The target is a bacterial pyrimidine/purine nucleoside phosphorylase: MAFPEKLTSVAIKVAANVYFDGAVVSRSVELPDGAKKTLGFMQRGQYEFNTRQAELMDIVSGSVEVMIPGADGPIRAVGGESFHVPADVEFAITVNEPTDYVCSFLPD

The starting binder is an antibody Fv, numbered sequentially along each chain: VH: EVKLVESGGDLVKPGGSLKLSCAASGFTVRKNKMSWVRQTPDKRLEWVATITKDRGETYYPDSVKGRFTISRDNAKNTLYLQIDSLKSEDTAIYFCARESLLEDRDYWGQGTSVTVSS VL: DIVMTQSPATLSVTPGDRVSLSCRASQTIVFWVHWYQQKSHESPRLLIKFATKLLSGIPSRFSGSGSGSDFTLSINSVEPEDVGVYYCQNVYRLVRTFGGGTKLEIK

The two are predicted to dock like this:
Amino acid sequence: MAFPEKLTSVAIKVAANVYFDGAVVSRSVELPDGAKKTLGFMQRGQYEFNTRQAELMDIVSGSVEVMIPGADGPIRAVGGESFHVPADVEFAITVNEPTDYVCSFLPD
Amino acid sequence: EVKLVESGGDLVKPGGSLKLSCAASGFTVRKNKMSWVRQTPDKRLEWVATITKDRGETYYPDSVKGRFTISRDNAKNTLYLQIDSLKSEDTAIYFCARESLLEDRDYWGQGTSVTVSS
Amino acid sequence: DIVMTQSPATLSVTPGDRVSLSCRASQTIVFWVHWYQQKSHESPRLLIKFATKLLSGIPSRFSGSGSGSDFTLSINSVEPEDVGVYYCQNVYRLVRTFGGGTKLEIK
């Protein structure tokens, strides 16, 4: 099941998270049960990110190829697909077209 | 042409402090992941600090955490390594490096020598 | 931290020999290892990324292989300019670690 079309009853941090001079932008949200996520958008390009916590990346629309420690090779994801990134790693993401995503932070 | 030039290495006493510099040209330090790697007299290589591009998040191995601080001055296009509470095992040649998971090449300076001796 | 163990410590060869340098990780790192060359009085230079990806400008006599915890750097016909120390590096975790190096010498 793709990520729901709407989130309701959420707290949204007004200030955006801005990376790479605006090529990647996200907003932090908190759900009623206290879960924290970011809703983000990435322009076409190549990016490197670090994790402190494990993350679930849900691709809402677009297309990416990801190099993640622990995978047997590059992972491809399009709208409706997802992938996990372990804690305490660096990973690389190639964004093939403008991509909309949700990042959930997972407990270890 | 990408160029990295380290400076600030010196002979210092245990417990002292030292600040190393790495002047960069041919690219913008803020837009790149930058690291310090040291080479001890026995020729072992040890990564000691990284600062991420744009956001400037920093991380260190446990062996130097709390004593080493990587920073950058974007106006001067210069990377720094502050080394406090110096120990004899900090004796090494310190290299600054630009690295990337994605790029097909890395860039290293020529190193600056730090000797910790009483 | 992931410990990278290289062997042999020193390898003395004749030009034209085929050589293999070993690197073993203390846990599986799949293919997340880089190889560096350091010639005398120079800084390290990246040769191979991700176990097998030879970088542009590196001679084709160099190759990398292996997966899991055992990795090999091969030189299929050693040349005099290949003298130096070769290091493997774990890039699987944020904490990067190097092997102890293998010194390659010409007899």
């Amino acid at each position: 099941m793709a990520f729901p079309e709407k989130l309701t009853s959420v707290a949204i941090k007004v200030a955006a998270n801005v990376y790479f001079d605006g090529a990647v932008v996200s907003r932090s949200v908190e759900l009623p049960d206290g879960a924290k996520k970011t809703l983000g958008f990435m322009q076409r390009g190549q990016y490197e990110f670090n994790t402190r916590q494990a993350e679930l990346m849900d691709i809402v629309s677009g297309s990416v190829e990801v190099m993640i420690p622990g995978a047997d090779g590059p992972i491809r994801a399009v709208g409706g697909e997802s992938f996990h990134v372990p804690a305490d790693v660096e990973f690389a993401i190639t964004v093939n077209e403008p991509t909309d995503y949700v990042c959930s932070f997972l407990p270890d | 042409e990408v160029k990295l030039v380290e400076s600030g290495g010196d002979l210092v006493k245990p417990g002292g402090s030292l600040k190393l510099s790495c002047a960069a040209s041919g690219f913008t330090v803020r837009k790149n992941k930058m690291s310090w790697v040291r080479q001890t007299p026995d020729k072992r290589l040890e990564w000691v600090a990284t600062i991420t591009k744009d956001r400037g998040e920093t991380y260190y191995p446990d062996s130097v955490k709390g004593r080493f601080t990587i920073s950058r001055d974007n106006a001067k296009n210069t990377l720094y390594l502050q080394i406090d509470s110096l120990k004899s095992e900090d004796t090494a040649i310190y290299f600054c490096a630009r690295e990337s998971l994605l790029e097909d090449r890395d860039y290293w300076g020529q190193g600056t020598s730090v000797t910790v001796s009483s | 931290d992931i410990v990278m163990t290289q062997s042999p410590a020193t390898l003395s060869v004749t030009p034209g020999d085929r050589v293999s340098l070993s690197c073993r990780a203390s846990q599986t790192i799949v293919f997340w290892v880089h190889w560096y060359q350091q010639k005398s009085h120079e800084s390290p230079r990246l040769l191979i990324k991700f176990a097998t990806k030879l970088l542009s400008g590196i001679p084709s006599r160099f190759s990398g292989s292996g997966s899991g915890s055992d990795f090999t750097l091969s030189i299929n016909s050693v040349e005099p300019e290949d003298v130096g120390v070769y290091y493997c590096q774990n890039v699987y975790r944020l904490v990067r670690t190097f092997g102890g190096g293998t010194k390659l010498e010409i007899k």

The site spans several strands and their adjoining loops. At one side, the heavy-chain CDR-H1 and CDR-H2 loops meet the target's Tyr19, Phe20 and Asp21, with CDR-H2 also reaching Asn50 and Arg52. In the middle, heavy-chain Leu101 and Leu102 of CDR-H3 lie across the target strands bearing Gln46 to Glu48 and Glu90 to Ala92. Light-chain Leu94 sits alongside them, and heavy-chain Lys33 and light-chain Arg96 both pair with the target's Glu90. At the other side, light-chain aromatic residues cover the target's Met67 and the loop that follows it.

All structures and effects on binding here are computed, not measured, and reflect how a predictive model rates the interface. Each step modifies the template, meaning the best design so far, and is compared with it.

The first step, light-chain L94K, scores far below the template. Leu94, in CDR-L3, rests against the target's Asn50, Asp88, Val89 and Glu90 and forms a main-chain hydrogen bond with Asp88. With lysine, no reliable bound arrangement emerges. Although the neighborhood is acidic, the position seems to call for a branched hydrocarbon more than a flexible, charged chain.

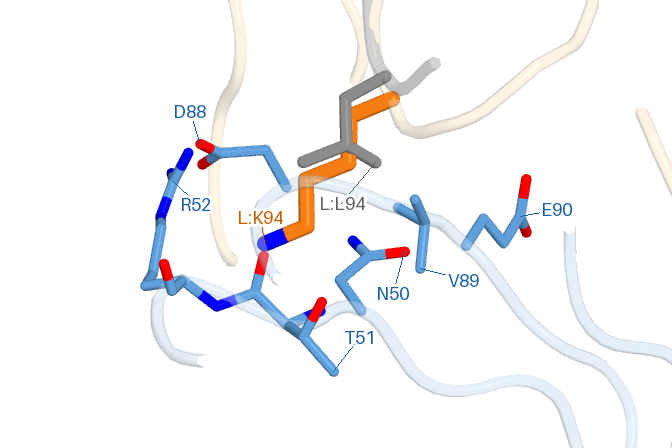
Light-chain L94K is overlaid on the template's pose near target Asn50 and Asp88 to Glu90, with the old side chain gray, the new one orange and target residues blue. These views use one predicted model apiece and draw its polar contacts as dashes; the text follows the consensus of the predictions, so the two can differ.

Heavy-chain T52D leaves predicted binding essentially unchanged. Thr52 only grazes the target's Asn50, whereas aspartate hydrogen-bonds to it, as does heavy-chain Lys33 in this variant. Meanwhile, heavy-chain Leu101 loses touch with the target's Ala92. New hydrogen bonds must repay the cost of displacing water, which may be why these bring no net gain. Thr52 stays.

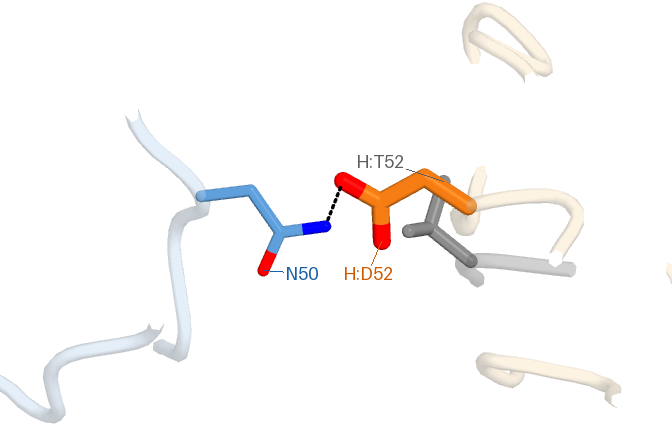
Heavy-chain T52D is shown beside target Asn50.

Combining heavy-chain L102Q with light-chain F50V and Y92N is predicted to weaken binding severely. In the template, Leu102 covers the target's Gln46, Tyr47, Glu48 and Ala92, Phe50 leans on Met67, and Tyr92 lies against Pro69 and Gly70. The variant cannot be placed with confidence. Each replacement is smaller or more polar, so lost nonpolar surface is a plausible cause, though the blame cannot be divided.

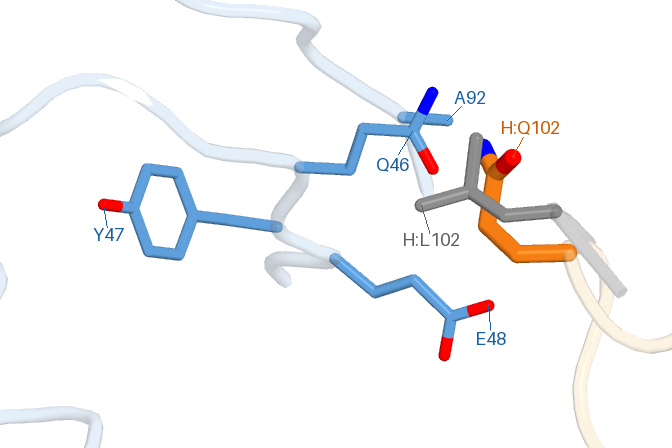
Heavy-chain L102Q is shown with target Gln46, Tyr47, Glu48 and Ala92.

For heavy-chain R30S with R105V, the predicted effect is strongly negative. Arg30 forms a salt bridge with the target's Asp21 that serine cannot make, while Arg105 has no persistent contact with the target. The variant's binding mode is uncertain. The missing salt bridge may matter, but so may an indirect change in CDR-H3, where Arg105 sits.

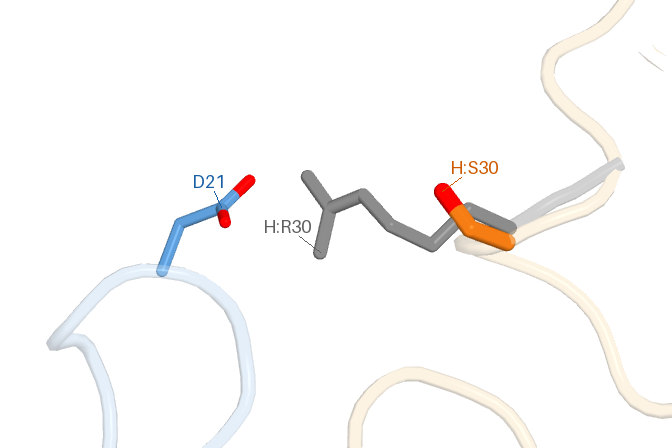
Heavy-chain R30S is overlaid on the template's pose beside target Asp21.

Light-chain L94S, made alone, also falls far below the template in score. Serine cannot fill the space that leucine occupies between the target's Asn50 and Asp88 to Glu90, and no dependable pose is found. Since serine and lysine both retain the backbone atoms that bond to Asp88, their shared result suggests that side-chain fit holds this contact in place.

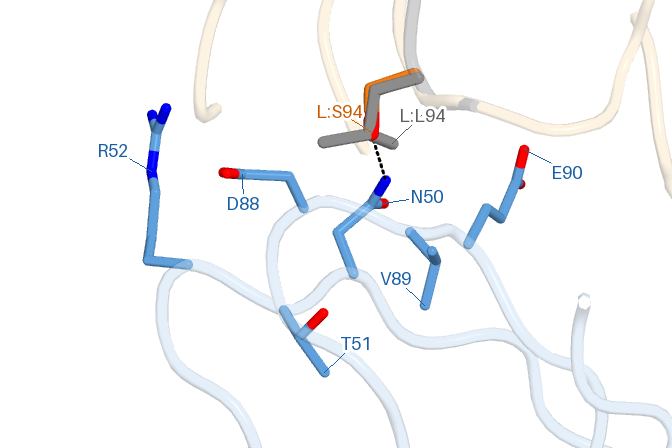
Light-chain L94S is shown with target Asn50 to Arg52 and Asp88 to Glu90.

Heavy-chain L101M and L102G, together with light-chain F50M, are predicted to diminish binding sharply. Both leucines make main-chain hydrogen bonds with the target's Glu48, and Leu101 also nestles against Glu90, Phe91 and Ala92. Glycine removes a side chain and loosens the loop, while the methionines replace more rigid groups, including the ring on the target's Met67. Any of these changes could explain why the model no longer settles on a complex.

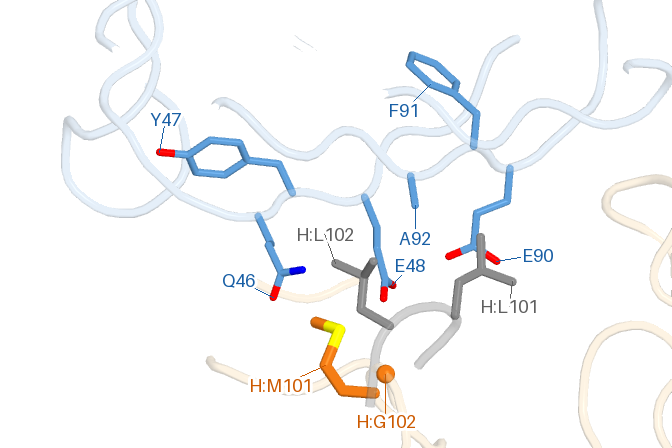
Heavy-chain L101M and L102G are overlaid on the template's pose near target Gln46 to Glu48 and Glu90 to Ala92.

The pair heavy-chain Y59F and light-chain F50R scores below the template. Tyr59 touches the target's Asn50 and Arg52, but phenylalanine, lacking the hydroxyl, keeps only Arg52. Arg50 of the light chain still reaches the target's Met67, though a charged group is probably a poorer partner for methionine than an aromatic ring. The two effects are not separated.

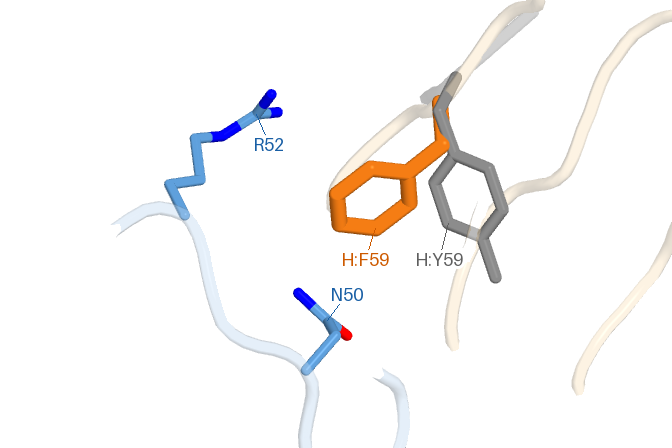
Heavy-chain Y59F is shown with target Asn50 and Arg52.

When heavy-chain L102F accompanies light-chain W32F, the predicted effect is negative and large. Trp32 spreads over the target's Met67, Ile68 and Pro69, a surface that the smaller phenylalanine may cover less well. At heavy-chain position 102, the side chain over the target's Gln46 to Glu48 instead grows. No trustworthy pose shows which change matters more.

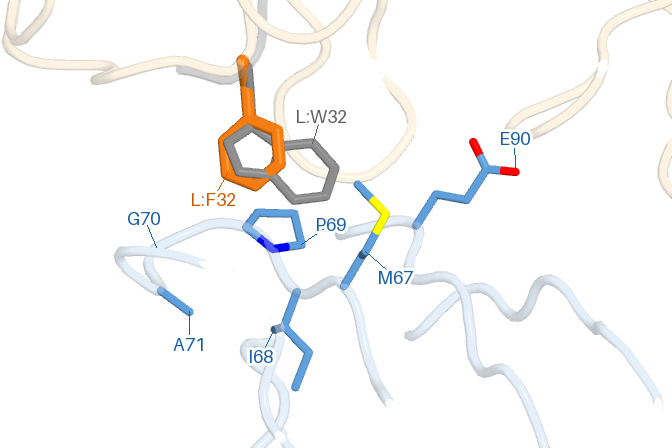
Light-chain W32F is overlaid on the template's pose near target Met67 to Ala71 and Glu90.

Heavy-chain K53R with light-chain Y92F is predicted to boost binding greatly. Arg53 lies against the target's Phe20, as lysine did, and Phe92 keeps the tyrosine's contacts with Pro69 and Gly70. Elsewhere in the heavy chain, Arg55 gains a hydrogen bond to the target's Asn17, while Arg30 loses its salt bridge to Asp21, Lys33 its close packing with Glu90, and Leu102 its main-chain bond to Glu48.

A flat guanidinium group can stack well on an aromatic ring, which may help at Phe20, but the contacts do not account for so large a gain. Both substitutions enter the template.

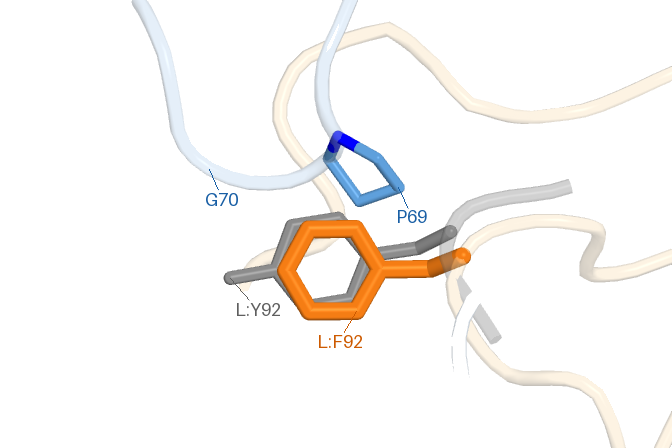
Light-chain Y92F is shown against target Pro69 and Gly70.

On this template, light-chain V30Q is predicted to strengthen binding. Valine simply touches the target's Gly70. Glutamine preserves that contact and adds hydrogen bonds to the backbone of Gly70 and Ala71. A loop with such small side chains leaves its main chain accessible, and a longer, polar residue appears well suited to reach it. Gln30 is carried forward.

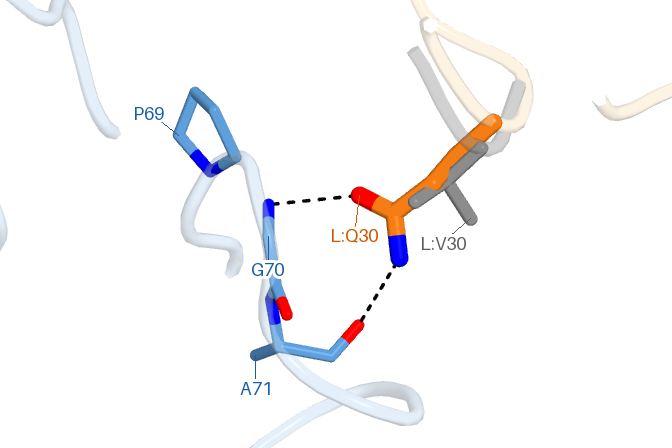
Light-chain V30Q is shown with target Pro69, Gly70 and Ala71.

A step joining heavy-chain L101R to light-chain Q30Y and L94I scores far below the template. Arg101 forms a salt bridge with the target's Glu48 and a hydrogen bond to the Gln46 backbone, but abandons leucine's contacts with Glu90, Phe91 and Ala92. Heavy-chain Arg53 also engages Glu48, while heavy-chain Lys33 loses the salt bridge it makes there in the current template.

Tyr30 still touches the target's Gly70 but lacks glutamine's hydrogen bonds, and Ile94 keeps most of leucine's contacts, including the bond to Asp88. The new charge pairs seem unable to offset the losses at heavy-chain 101 and light-chain 30, though no substitution is isolated.

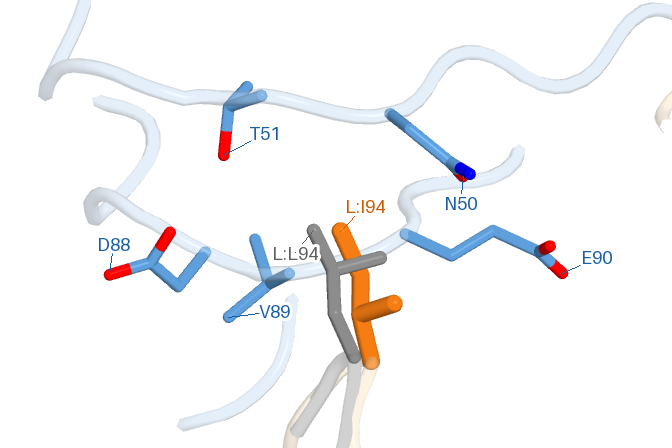
Light-chain L94I is shown with target Asn50, Thr51 and Asp88 to Glu90.

Predicted binding weakens greatly with heavy-chain R55Q and L101H plus light-chain W32V. Gln55 stays on the target's Tyr19, trading arginine's hydrogen bond to Asn17 for one to the Val18 backbone. His101 leaves leucine's seat for the target's Phe20 and Tyr47, and Val32 retains only Pro69 of the surface that tryptophan covered. Polar contacts around the target's Glu48 also reshuffle. The pattern suggests a binder that has shifted as its nonpolar supports are removed.

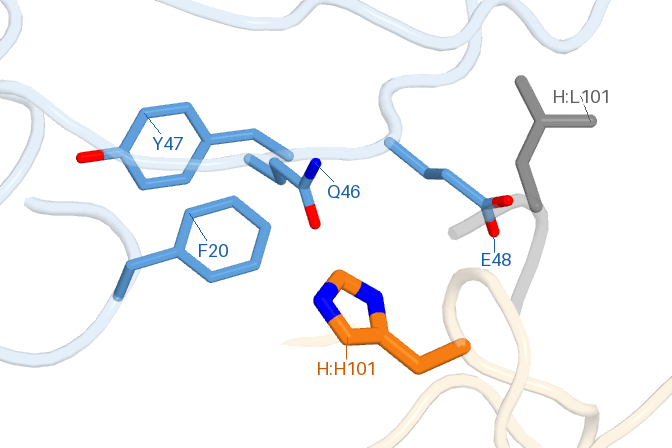
Heavy-chain L101H is shown near target Phe20 and Gln46 to Glu48, with the template overlaid on the variant's pose.

Light-chain Q30E and F92Y together score about level with the template. Glu30 keeps a hydrogen bond to the target's Gly70 backbone but loses the one to Ala71. Tyr92 covers Pro69 and Gly70 as phenylalanine does and adds its own bond to the Gly70 backbone. The changes may cancel, or both may be minor. Restoring tyrosine at no evident cost hints that K53R drove the earlier gain, without proving it. The template stands.

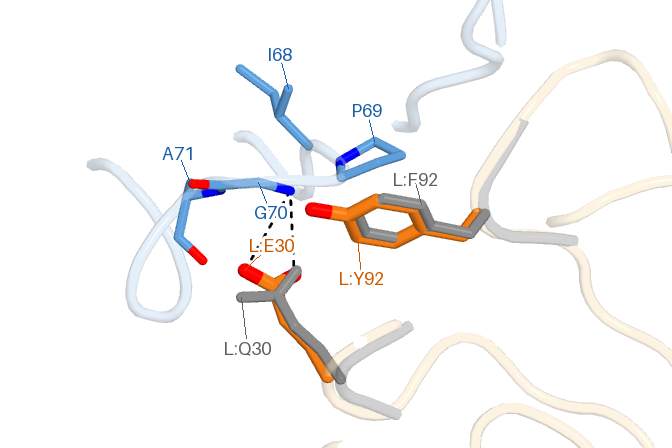
Light-chain Q30E and F92Y are shown along target Ile68 to Ala71.

Pairing light-chain Q30E with F31K likewise has a neutral predicted effect. Glu30 again bonds to the target's Gly70 backbone. Phe31, which touches the target's Met67 in this template, gives way to a lysine with no lasting contact. That ring therefore looks dispensable, at least alongside Glu30. Neither substitution is adopted.

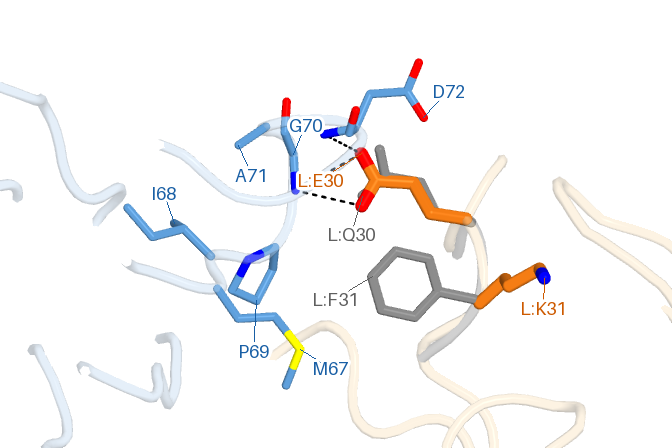
Light-chain Q30E and F31K are shown near target Met67 to Asp72.

With heavy-chain E103S, the score hardly moves. Neither side chain engages the target consistently, although nearby heavy-chain contacts adjust: Leu102 gains the target's Ala92, Leu101 loses packing with Ala92 and Glu48, and Lys33 loses its salt bridge to Glu48. Removing a negative charge from a loop that faces an acidic site does not appear to help by itself, and Glu103 remains.

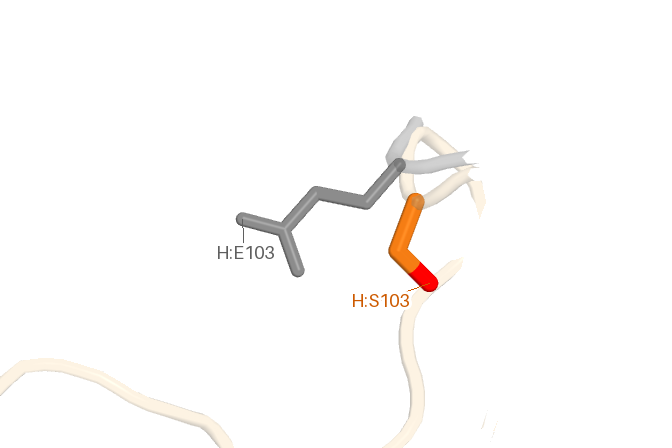
Heavy-chain E103S is shown with no target residue close enough to draw.

Heavy-chain L102F combined with light-chain F31M is predicted to diminish binding. Phe102 keeps leucine's contacts with the target's Gln46 to Glu48, adds Ala92 and restores the main-chain bond to Glu48. Heavy-chain Arg30 also regains the target's Asp21, while Met31 lets go of Met67. The contacts explain the decline poorly. Because the light-chain ring could be spared before, an awkward fit of Phe102 is a reasonable suspicion, but an unconfirmed one.

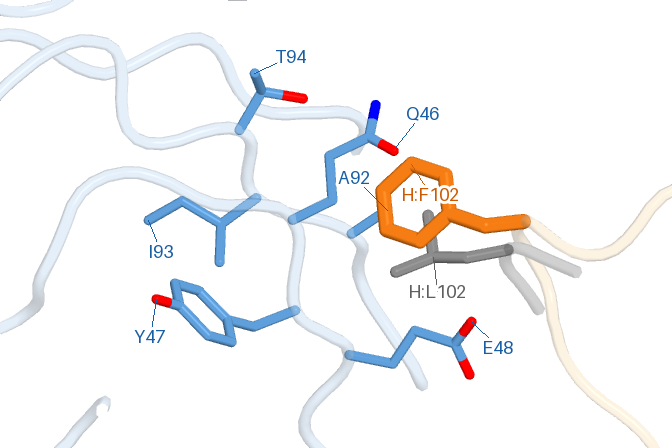
Heavy-chain L102F is shown with target Gln46 to Glu48 and Ala92 to Thr94.

For heavy-chain R55L and E57D with light-chain L94I, the predicted effect is positive. Leu55 preserves arginine's packing on the target's Asn17 and Tyr19. It gives up the hydrogen bond to Asn17 but also removes a positive charge close to the target's Lys13. Position 57 stays marginal, brushing the target's Arg52 instead of Asn50. Ile94 loses Val89 yet holds Asn50, Asp88 and Glu90, along with the main-chain bond. Relief of charge repulsion is a plausible contributor, although the credit belongs to the set, and all three substitutions are kept.

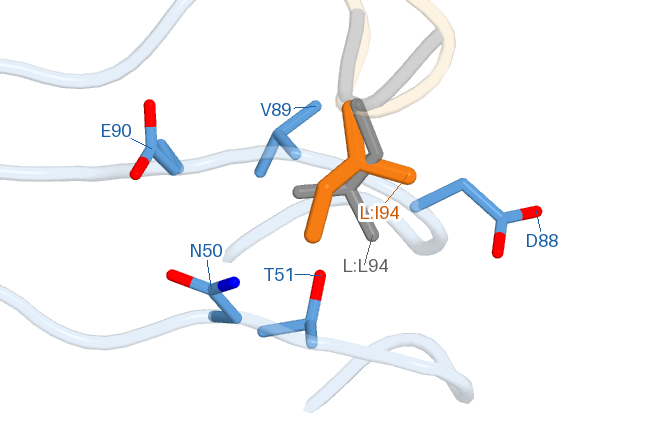
Light-chain L94I is shown among target Asn50, Thr51, Asp88, Val89 and Glu90.

This design is the best overall, with heavy-chain K53R, R55L and E57D and light-chain V30Q, Y92F and L94I. It scores far above the starting antibody, and its interface is predicted with confidence.

Its sequence is: VH: EVKLVESGGDLVKPGGSLKLSCAASGFTVRKNKMSWVRQTPDKRLEWVATITRDLGDTYYPDSVKGRFTISRDNAKNTLYLQIDSLKSEDTAIYFCARESLLEDRDYWGQGTSVTVSS VL: DIVMTQSPATLSVTPGDRVSLSCRASQTIQFWVHWYQQKSHESPRLLIKFATKLLSGIPSRFSGSGSGSDFTLSINSVEPEDVGVYYCQNVFRIVRTFGGGTKLEIK

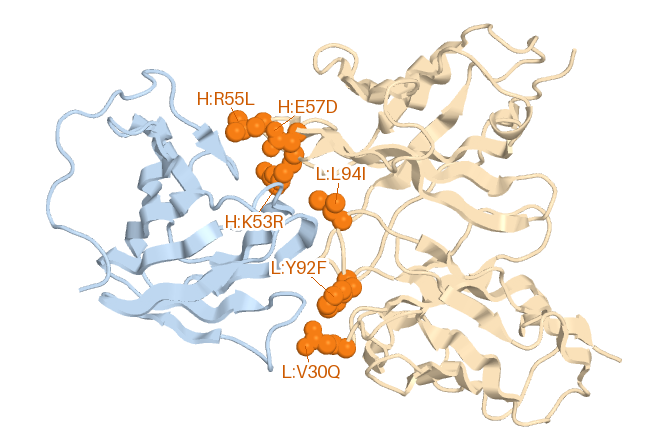
The whole final complex shows the target in pale blue, the binder in pale orange and side chains that differ from the start as orange spheres.

For this target, the predictions favor branched, nonpolar side chains at the center of the site, despite its acidic residues. Light-chain position 94 takes leucine or isoleucine beside the target's Asp88 and Glu90, and should not be lysine or serine. Heavy-chain Leu101 and Leu102 are best preserved, since every variant altering either scores lower, though always with other substitutions present. The target's Glu48 and Glu90 find their charge partners in neighboring residues: heavy-chain Lys33 for both, and light-chain Arg96 for Glu90.

On one flank, the favored arrangement puts heavy-chain Arg53 on the target's Phe20, an uncharged Leu55 on Asn17 and Tyr19, and Tyr59 on Asn50 and Arg52. On the other, it keeps light-chain Trp32 and Phe50 for the surface around the target's Met67, phenylalanine or tyrosine at light-chain 92 against Pro69, and a polar side chain such as glutamine at light-chain 30 to bond with the Gly70 backbone. Heavy-chain positions 52 and 103 and light-chain 31 appear more forgiving. The main things to avoid are shrinking the nonpolar supports and trading their fit for extra hydrogen bonds or salt bridges.